Mutations in an antibody Fv against a YopX domain protein

The starting design is an antibody Fv modelled against a YopX protein domain-containing protein from Bacteroidota.

Target: MIPFKEIKIGDFIMANNDGDIRQGEVTDINGDEKQICVDTGQEFWYELNQLSAIPLTEEQLLKLKFTKEQHEDGSVKYKKDSFRILIHSKDEFSNFEIWYRDEKRHITQPIGVHNLQNHFHDMTKVYLNEAISN

Starting design: VH: EVQLVQSGAEVKKPGSSVKVSCKASGGSFRDSTISWVRQAPGQGLEWMGGIIPIYGTTNYAQKFQGRVTITADESTSTAYMELSSLRSEDTAVYYCARGPGGSPGSYLDSWGQGTLVTVSS VL: NFMLTQPHSVSESPGKTVTISCTRSSGDIGDSFVYWYQQRPGSAPTTVIYRNYRRPSGVPDRFSGSIDSSSNSASLTISGLKTEDEADYYCQSSDRSIYQGVFGGGTKLTVL

Co-folded model of the target and the binder:
């Protein structure tokens, strides 16, 4: 279950509608009822227990239009403009680094796509949704 | 292919009411947000309120609270906006518009042709 | 309870680029999505940008949207201007605390 405070407008998350689990985009947030509106093709309101993270993977990074740079030592760098993600061993998303210019963060556990979106905005002041649209 | 067709132009006297219809075709009605937006002559767009039929929820702009009623009939895929206690400044084109559902007052992806309501003595 | 402020009018020559701003008076522009509508004279509005950045099917890629957190504003940028782009443009957002729609005052774009 994703903590309510982690969810922002524009985040990509999974929504479970009576066993039909689909990826969607957060379109609205009701703080009083702790409900999240998600568009998976239609917009519906969900309870937090119906929502889950989209695991961050290479497939997701490529969908987010990161470009891949494979290194001889087995590490992989994913790039979007000046934003960098360094995966130390292929497909090992449990301990990796992200940086933008002179700001670096160490990620020591698996994260969701929505967590990456939040890091991207905090560090670049640009929303990842905008960066992949233009 | 989603279309919103509104009722025809109306001329009303001050103090009366008007009820404009908006029939949706070519798409799902109950899963949509139906909103009403007006535009006085030479003026900009002004959001009046909206309804989400599947949730039965309505929201109204504060300016129109107490004068506007928005309803929906799922069996005919038709939304209605009724504005009461009409004044001359209510002369405007009234649009209905459809969004993908979920939240009133947000995205409007399809618009009706507009209904001119003229309030004069 | 916020307002969206747009310039009253802008003009530019065919082939050039214009940017139309939409400034939010209070609260953060990033708290809700911004939408952009084009309205030609005598016609209903049509959507040119949704969810800040996205184009509906059929809208040319010379239309783009952006958000600037530092100025608390959204922008619609139209490059390669064509005479058919001459229209009124409105931004819209919502006040999520009260679930009400908010339109900007509109911008008349003239293509000379």
């Amino acid at each position: 279950m994703i903590p309510f405070k982690e969810i922002k407008i524009g985040d990509f998350i999974m929504a479970n509608n009576d066993g039909d689990i689909r990826q969607g985009e957060v379109t609205d947030i009701n703080g009083d009822e702790k409900q999240i509106c998600v568009d998976t093709g239609q917009e519906f309101w969900y309870e937090l227990n119906q929502l889950s993270a989209i695991p961050l993977t290479e497939e997701q990074l490529l969908k987010l239009k990161f470009t891949k740079e494979q290194h001889e030592d087995g590490s992989v760098k994913y790039k979007k403009d000046s934003f960098r993600i360094l995966i130390h061993s292929k497909d090992e998303f449990s301990n990796f680094e992200i940086w933008y210019r002179d700001e670096k963060r160490h990620i020591t556990q698996p994260i969701g796509v929505h967590n990456l979106q939040n890091h991207f905005h905090d560090m670049t002041k640009v929303y990842l949704n905008e960066a992949i649209s233009n | 292919e989603v279309q919103l067709v509104q009722s025809g132009a109306e001329v009303k006297k001050p103090g009366s009411s008007v009820k404009v219809s908006c029939k949706a075709s070519g798409g799902s009605f109950r899963d949509s947000t139906i909103s009403w937006v007006r535009q006085a002559p030479g003026q900009g767009l002004e959001w009046m309120g909206g309804i989400i039929p599947i949730y039965g929820t309505t929201n109204y702009a504060q300016k129109f609270q107490g004068r506007v009623t928005i309803t929906a009939d799922e069996s005919t895929s038709t939304a209605y906006m009724e504005l009461s206690s009409l004044r001359s400044e209510d002369t405007a084109v009234y649009y209905c518009a459809r969004g993908p559902g979920g939240s009133p007052g947000s995205y409007l992806d399809s618009w009706g042709q507009g209904t001119l309501v003229t309030v004069s003595s | 309870n916020f307002m969206l402020t747009q310039p009253h009018s802008v003009s530019e020559s065919p082939g050039k680029t214009v940017t139309i701003s939409c400034t939010r008076s209070s609260g953060d522009i990033g708290d809700s999505f911004v939408y952009w509508y084009q309205q030609r004279p005598g016609s209903a509005p049509t959507t040119v940008i949704y969810r800040n950045y996205r184009r509906p099917s059929g809208v040319p890629d010379r239309f783009s949207g952006s958000i600037d957190s530092s100025s608390n504003s959204a922008s619609l940028t139209i490059s390669g201007l064509k005479t058919e782009d001459e229209a009124d443009y409105y931004c819209q957002s919502s006040d999520r605390s009260i679930y009400q729609g908010v339109f900007g005052g509109g911008t008349k774009l003239t293509v000379l």

Every statement about binding comes from a computed assessment of a predicted structure, not from measurement. Numbering is sequential along each chain, and binder residues are marked VH or VL.

The Fv sits on an acidic face of the target. VL Arg51 forms salt bridges with target Glu25, Asp39 and Glu43, VL Arg54 with Glu25, and VL Arg96 with Asp28. VL Phe33 rests on target Ile9, Gly10 and Thr27, and VL Tyr53 on Asn129, Glu130 and Ser133. VH Pro100 lies against target Glu43, while VH Tyr55 and VL Tyr99 meet target Trp45.

1. What does lysine in place of VH Pro100 do? Prediction: Computed binding goes down sharply. In CDR-H3, the proline lies against target Glu43, and their backbones share a hydrogen bond. With lysine the Fv cannot be placed reliably, which suggests that proline's hold on the loop shape matters more than an added positive charge.

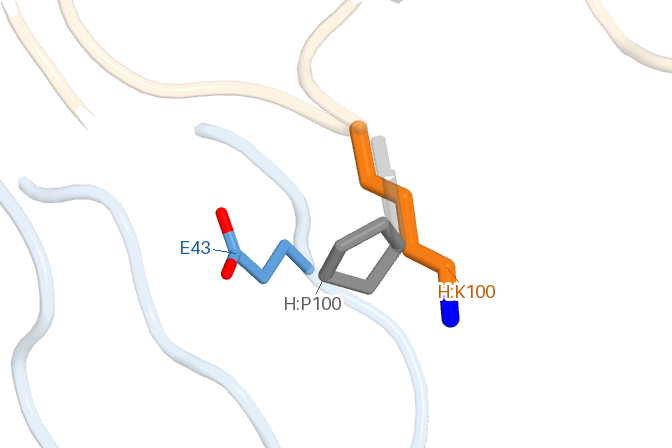
Lysine in place of VH Pro100 beside target Glu43, with the old side chain gray, the new one orange and target residues blue. Each close-up shows one of several predicted models, with close polar atoms joined by dashes; a bond that most other predictions lack is treated as absent in the text.

2. How does arginine in place of VL Tyr99 fare? Prediction: Computed binding goes up, and this variant becomes the running best. The CDR-L3 tyrosine leans on target Trp45, whereas the arginine has no consistent partner at this step. The contacts do not explain the gain, though general attraction to the acidic surface might.

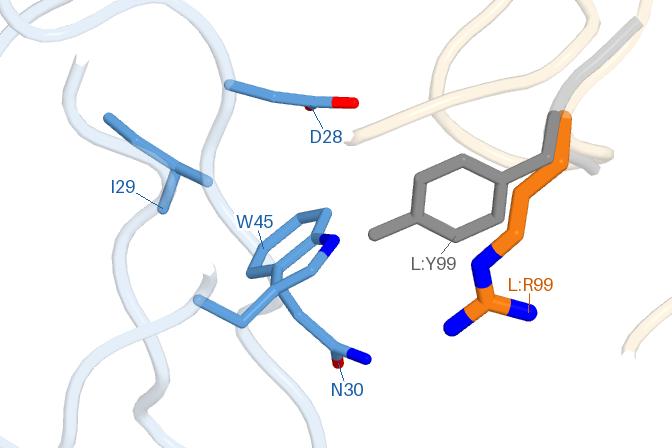
Arginine in place of VL Tyr99, with target Asp28, Ile29, Asn30 and Trp45.

3. What follows from glutamate in place of VL Arg51? Prediction: The mutation sends computed binding far down. This CDR-L2 arginine pairs with target Glu25, Asp39 and Glu43, and the variant has no dependable docking position. A negative charge facing those carboxylates probably turns attraction into repulsion.

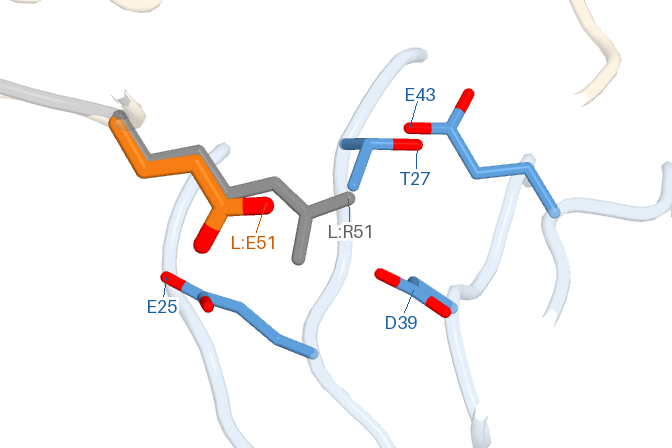
Glutamate in place of VL Arg51, overlaid on the earlier design's pose, with target Glu25, Thr27, Asp39 and Glu43.

4. What happens with serine in place of VL Arg99? Prediction: Computed binding goes down steeply, so arginine stays. Neither side chain holds a steady contact, and although VL Tyr53 gains packing against target Tyr127, the contacts leave the drop unexplained. Loss of the positive charge is a plausible cause.

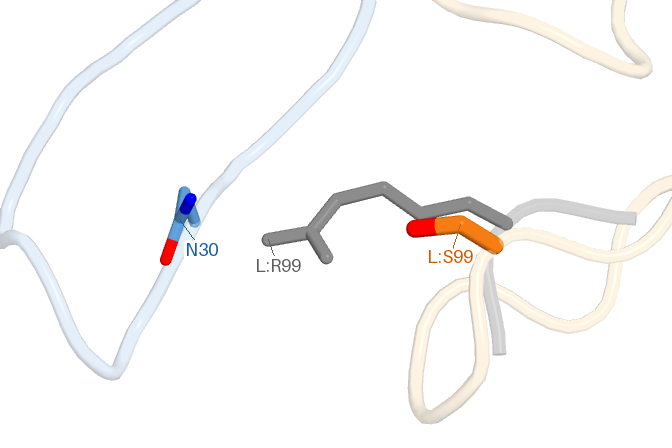
Serine in place of VL Arg99, near target Asn30.

5. What is the effect of arginine in place of VL Asp31? Prediction: Against the running best, computed binding goes far down. The CDR-L1 aspartate only grazes target Ile9, yet with arginine the model finds no convincing arrangement. So faint a contact cannot account for this; perhaps the long, positive side chain fits poorly near target Lys8.

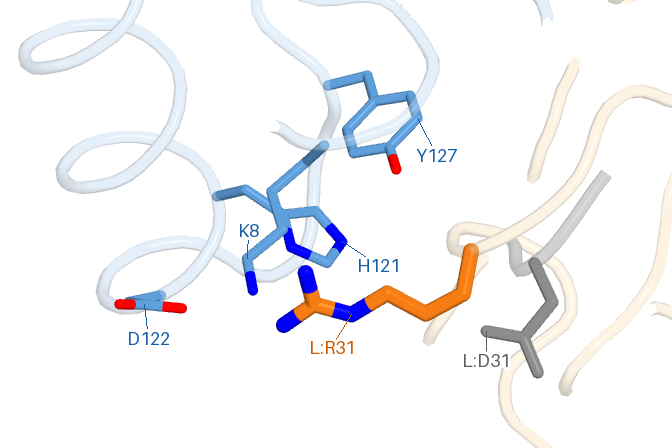
Arginine in place of VL Asp31, with target Lys8, His121, Asp122 and Tyr127.

6. How does glutamine in place of VL Arg99 compare? Prediction: Computed binding goes down. Glutamine brushes target Asn30, where arginine has no fixed partner, and the VH Gly102 backbone gains a hydrogen bond to target Glu43. However, VL Arg96 loses its salt bridge with target Asp28, and VH Asp31 its packing on target Gln42. A long polar side chain apparently cannot stand in for a charged one.

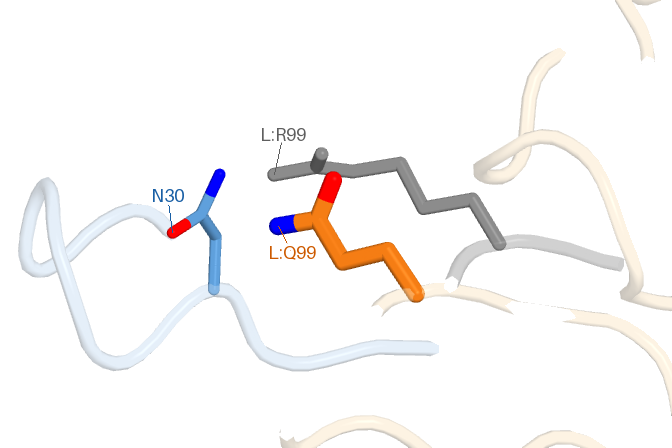
Glutamine in place of VL Arg99, near target Asn30.

7. What about histidine in place of VH Pro100? Prediction: It takes computed binding down by a wide margin. As with lysine, proline's fit against target Glu43 gives way to an uncertain placement of the Fv. Similar results from such different side chains point to a need for proline's compact, constrained ring.

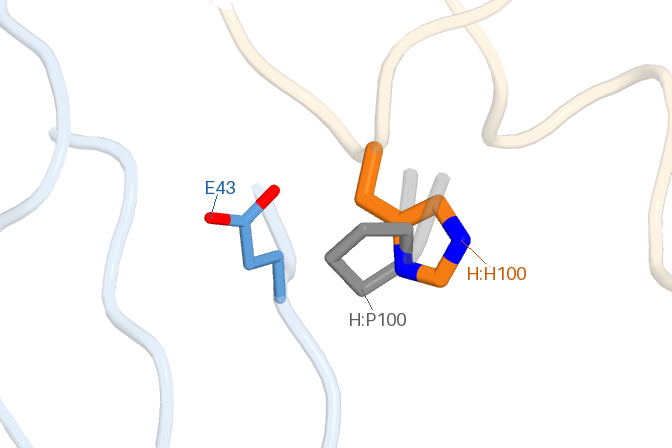
Histidine in place of VH Pro100, beside target Glu43.

8. What does asparagine in place of VH Tyr55 do? Prediction: Computed binding goes down heavily. The CDR-H2 tyrosine packs against target Trp45 and hydrogen-bonds to its backbone; asparagine, probably too short, does neither. VH Asp31 also loses packing on target Gln42 and Phe44, and VH Pro100 on Glu43, although VL Ser69 gains a hydrogen bond to target His121.

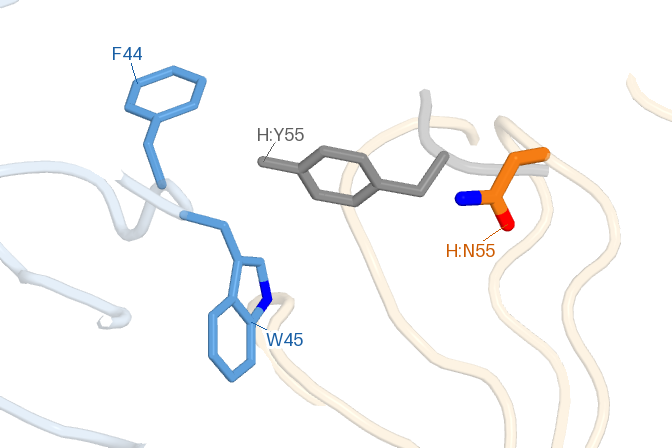
Asparagine in place of VH Tyr55, with target Phe44 and Trp45.

9. And phenylalanine in place of VH Tyr55? Prediction: Here too computed binding goes far down. The ring touches target Gln35 and Trp45 but lacks the hydroxyl for the bond to the Trp45 backbone. The Fv shifts, making new contacts with target Thr27, Asp28 and Tyr127 while losing hydrogen bonds from VH Asp31 to target Gln42 and VH Gly102 to target Trp45. The hydroxyl seems to help position VH.

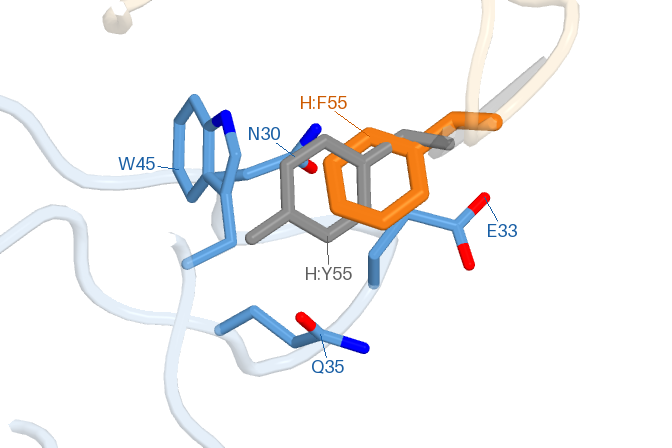
Phenylalanine in place of VH Tyr55, with the old binder overlaid on the new pose beside target Asn30, Glu33, Gln35 and Trp45.

10. What happens with proline in place of VH Gly101? Prediction: Computed binding goes up, and the proline joins VL Arg99 in the running best. Glycine hardly reaches target Glu43, while proline packs against it and may also stiffen CDR-H3. Backbone hydrogen bonds appear from VH Ser103 to target Asp28 and VL Tyr53 to target Asn134, and VL Arg54 settles on target Ser133. The gain comes despite VH Asp31 letting go of target Gln42 and Phe44.

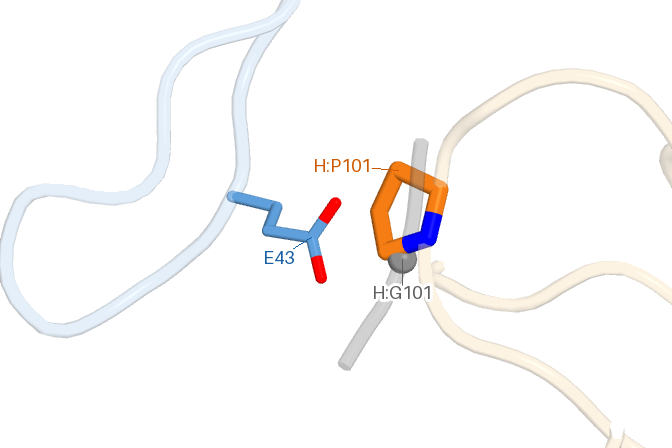
Proline in place of VH Gly101, beside target Glu43.

11. How does leucine in place of VL Ser94 fare? Prediction: This mutation moves computed binding up and is carried forward. The CDR-L3 serine has no lasting contact, and leucine only skims target Asp28. VL Phe33 gains packing on target Glu25, while VL Arg96 loses its hydrogen bond to the backbone of target Ile29. Leucine may help the neighbouring loops pack, but the contacts give no clear reason.

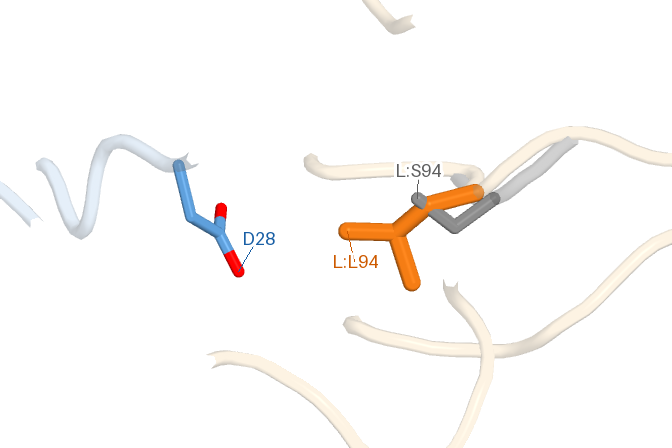
Leucine in place of VL Ser94, near target Asp28.

12. On this running best, what does arginine in place of VL Asp31 do? Prediction: Once more, computed binding goes down sharply. Aspartate still makes only glancing contact with target Ile9, and arginine again leaves the docking unresolved. The mutations kept since step 5 do not make it acceptable.

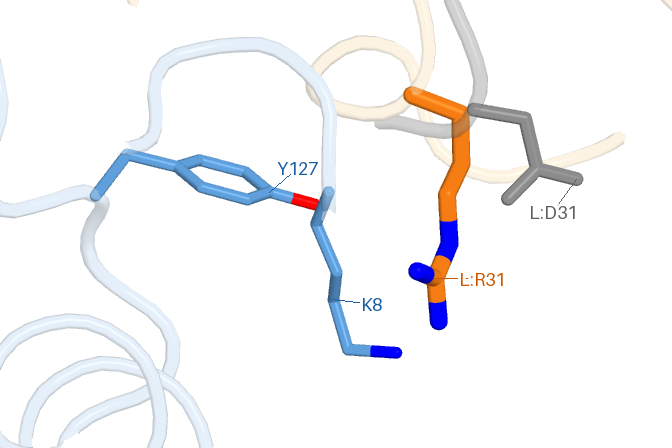
Arginine in place of VL Asp31, with target Lys8 and Tyr127.

13. What follows from leucine in place of VL Arg54? Prediction: Computed binding goes a long way down. The CDR-L2 arginine forms a salt bridge with target Glu25 and rests on Ser133, and leucine keeps neither contact. Backbone hydrogen bonds from VL Tyr53 and VL Arg55 to target Asn134, and from VH Ser103 to target Asp28, also disappear. Contacts with target Asn129 and Ile29 return, but the salt bridge appears to anchor more than they replace.

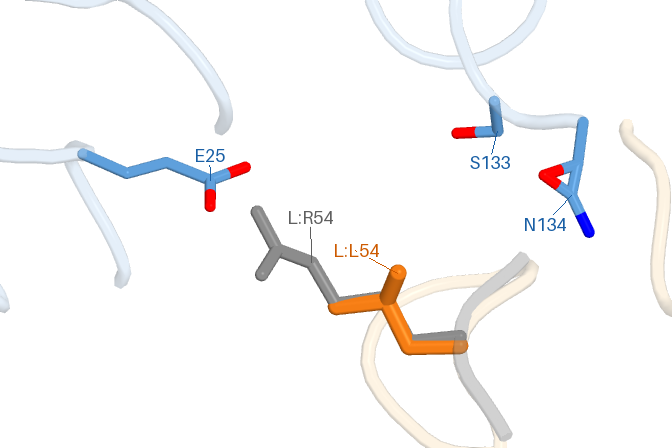
Leucine in place of VL Arg54, with target Glu25, Ser133 and Asn134.

14. What is the effect of glutamate in place of VL Tyr53? Prediction: It drives computed binding far down. Tyrosine lies across target Glu130 and Ser133, with its backbone bonded to Asn134, whereas glutamate merely grazes target Asn129, Glu130 and Ala131. VL Arg54 and VL Arg55 lose their hold on target Ser133 and Asn134, though VL Ser69 now meets target Lys125. The missing ring and a negative charge beside target Glu130 probably both contribute.

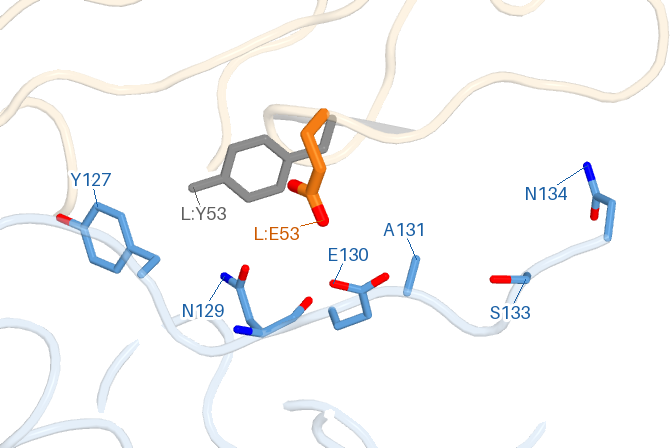
Glutamate in place of VL Tyr53, with target Tyr127, Asn129, Glu130, Ala131, Ser133 and Asn134.

15. How does asparagine in place of VL Arg99 compare? Prediction: Computed binding goes down steeply. In the running best, this arginine now forms a salt bridge with target Asp28 and a hydrogen bond to the backbone of Ile29. Asparagine makes neither, presumably lacking the reach and charge. VL Arg51 also loses its salt bridge with target Glu43, VL Phe33 its packing on target Glu25, and VL Arg54 its packing on target Ser133.

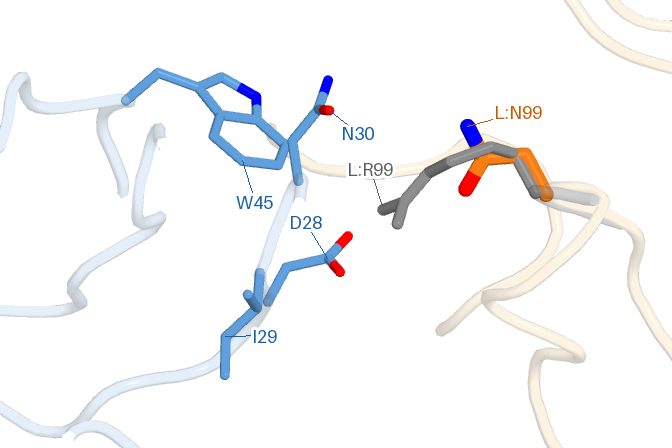
Asparagine in place of VL Arg99, with target Asp28, Ile29, Asn30 and Trp45.

The best design overall is that of step 11, with arginine in place of VL Tyr99, proline in place of VH Gly101 and leucine in place of VL Ser94. Its computed binding is far above the starting design's, and its interface is predicted with confidence.

Final design: VH: EVQLVQSGAEVKKPGSSVKVSCKASGGSFRDSTISWVRQAPGQGLEWMGGIIPIYGTTNYAQKFQGRVTITADESTSTAYMELSSLRSEDTAVYYCARGPPGSPGSYLDSWGQGTLVTVSS VL: NFMLTQPHSVSESPGKTVTISCTRSSGDIGDSFVYWYQQRPGSAPTTVIYRNYRRPSGVPDRFSGSIDSSSNSASLTISGLKTEDEADYYCQSLDRSIRQGVFGGGTKLTVL

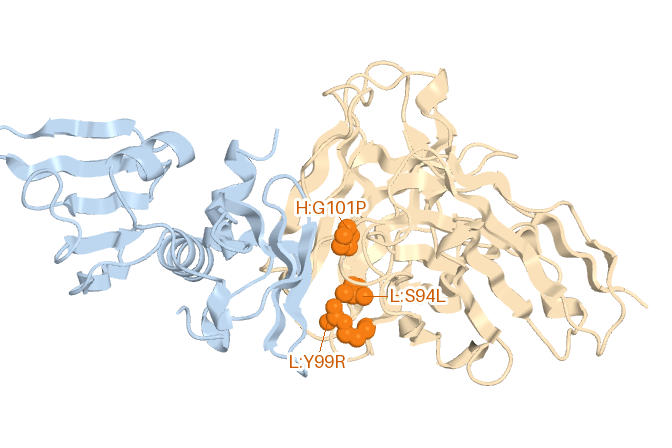
The whole final complex, with the target pale blue, the binder pale orange and side chains that differ from the start as orange spheres.

For this target, the predictions favor long, positive side chains facing its carboxylates: VL Arg51 at target Glu25, Asp39 and Glu43, VL Arg54 at Glu25, and VL Arg99 at Asp28. They favor the rigid rings of VH Pro100 and VH Pro101 against target Glu43, and the aromatic VL Tyr53 over target Glu130 and Ser133. VL Phe33, never varied, adds packing around target Ile9 and Thr27. VL Leu94 and VH Tyr55, hydroxyl included, are also preferred, although neither is among the final design's main contacts.

The changes to avoid, on these predictions, are acidic residues at VL positions 51 and 53, neutral ones at VL positions 54 and 99, and bulkier replacements for VH Pro100. Positive charge is favored only where it fits: lysine in place of VH Pro100 and arginine in place of VL Asp31 both send computed binding far down, acidic though the target surface is.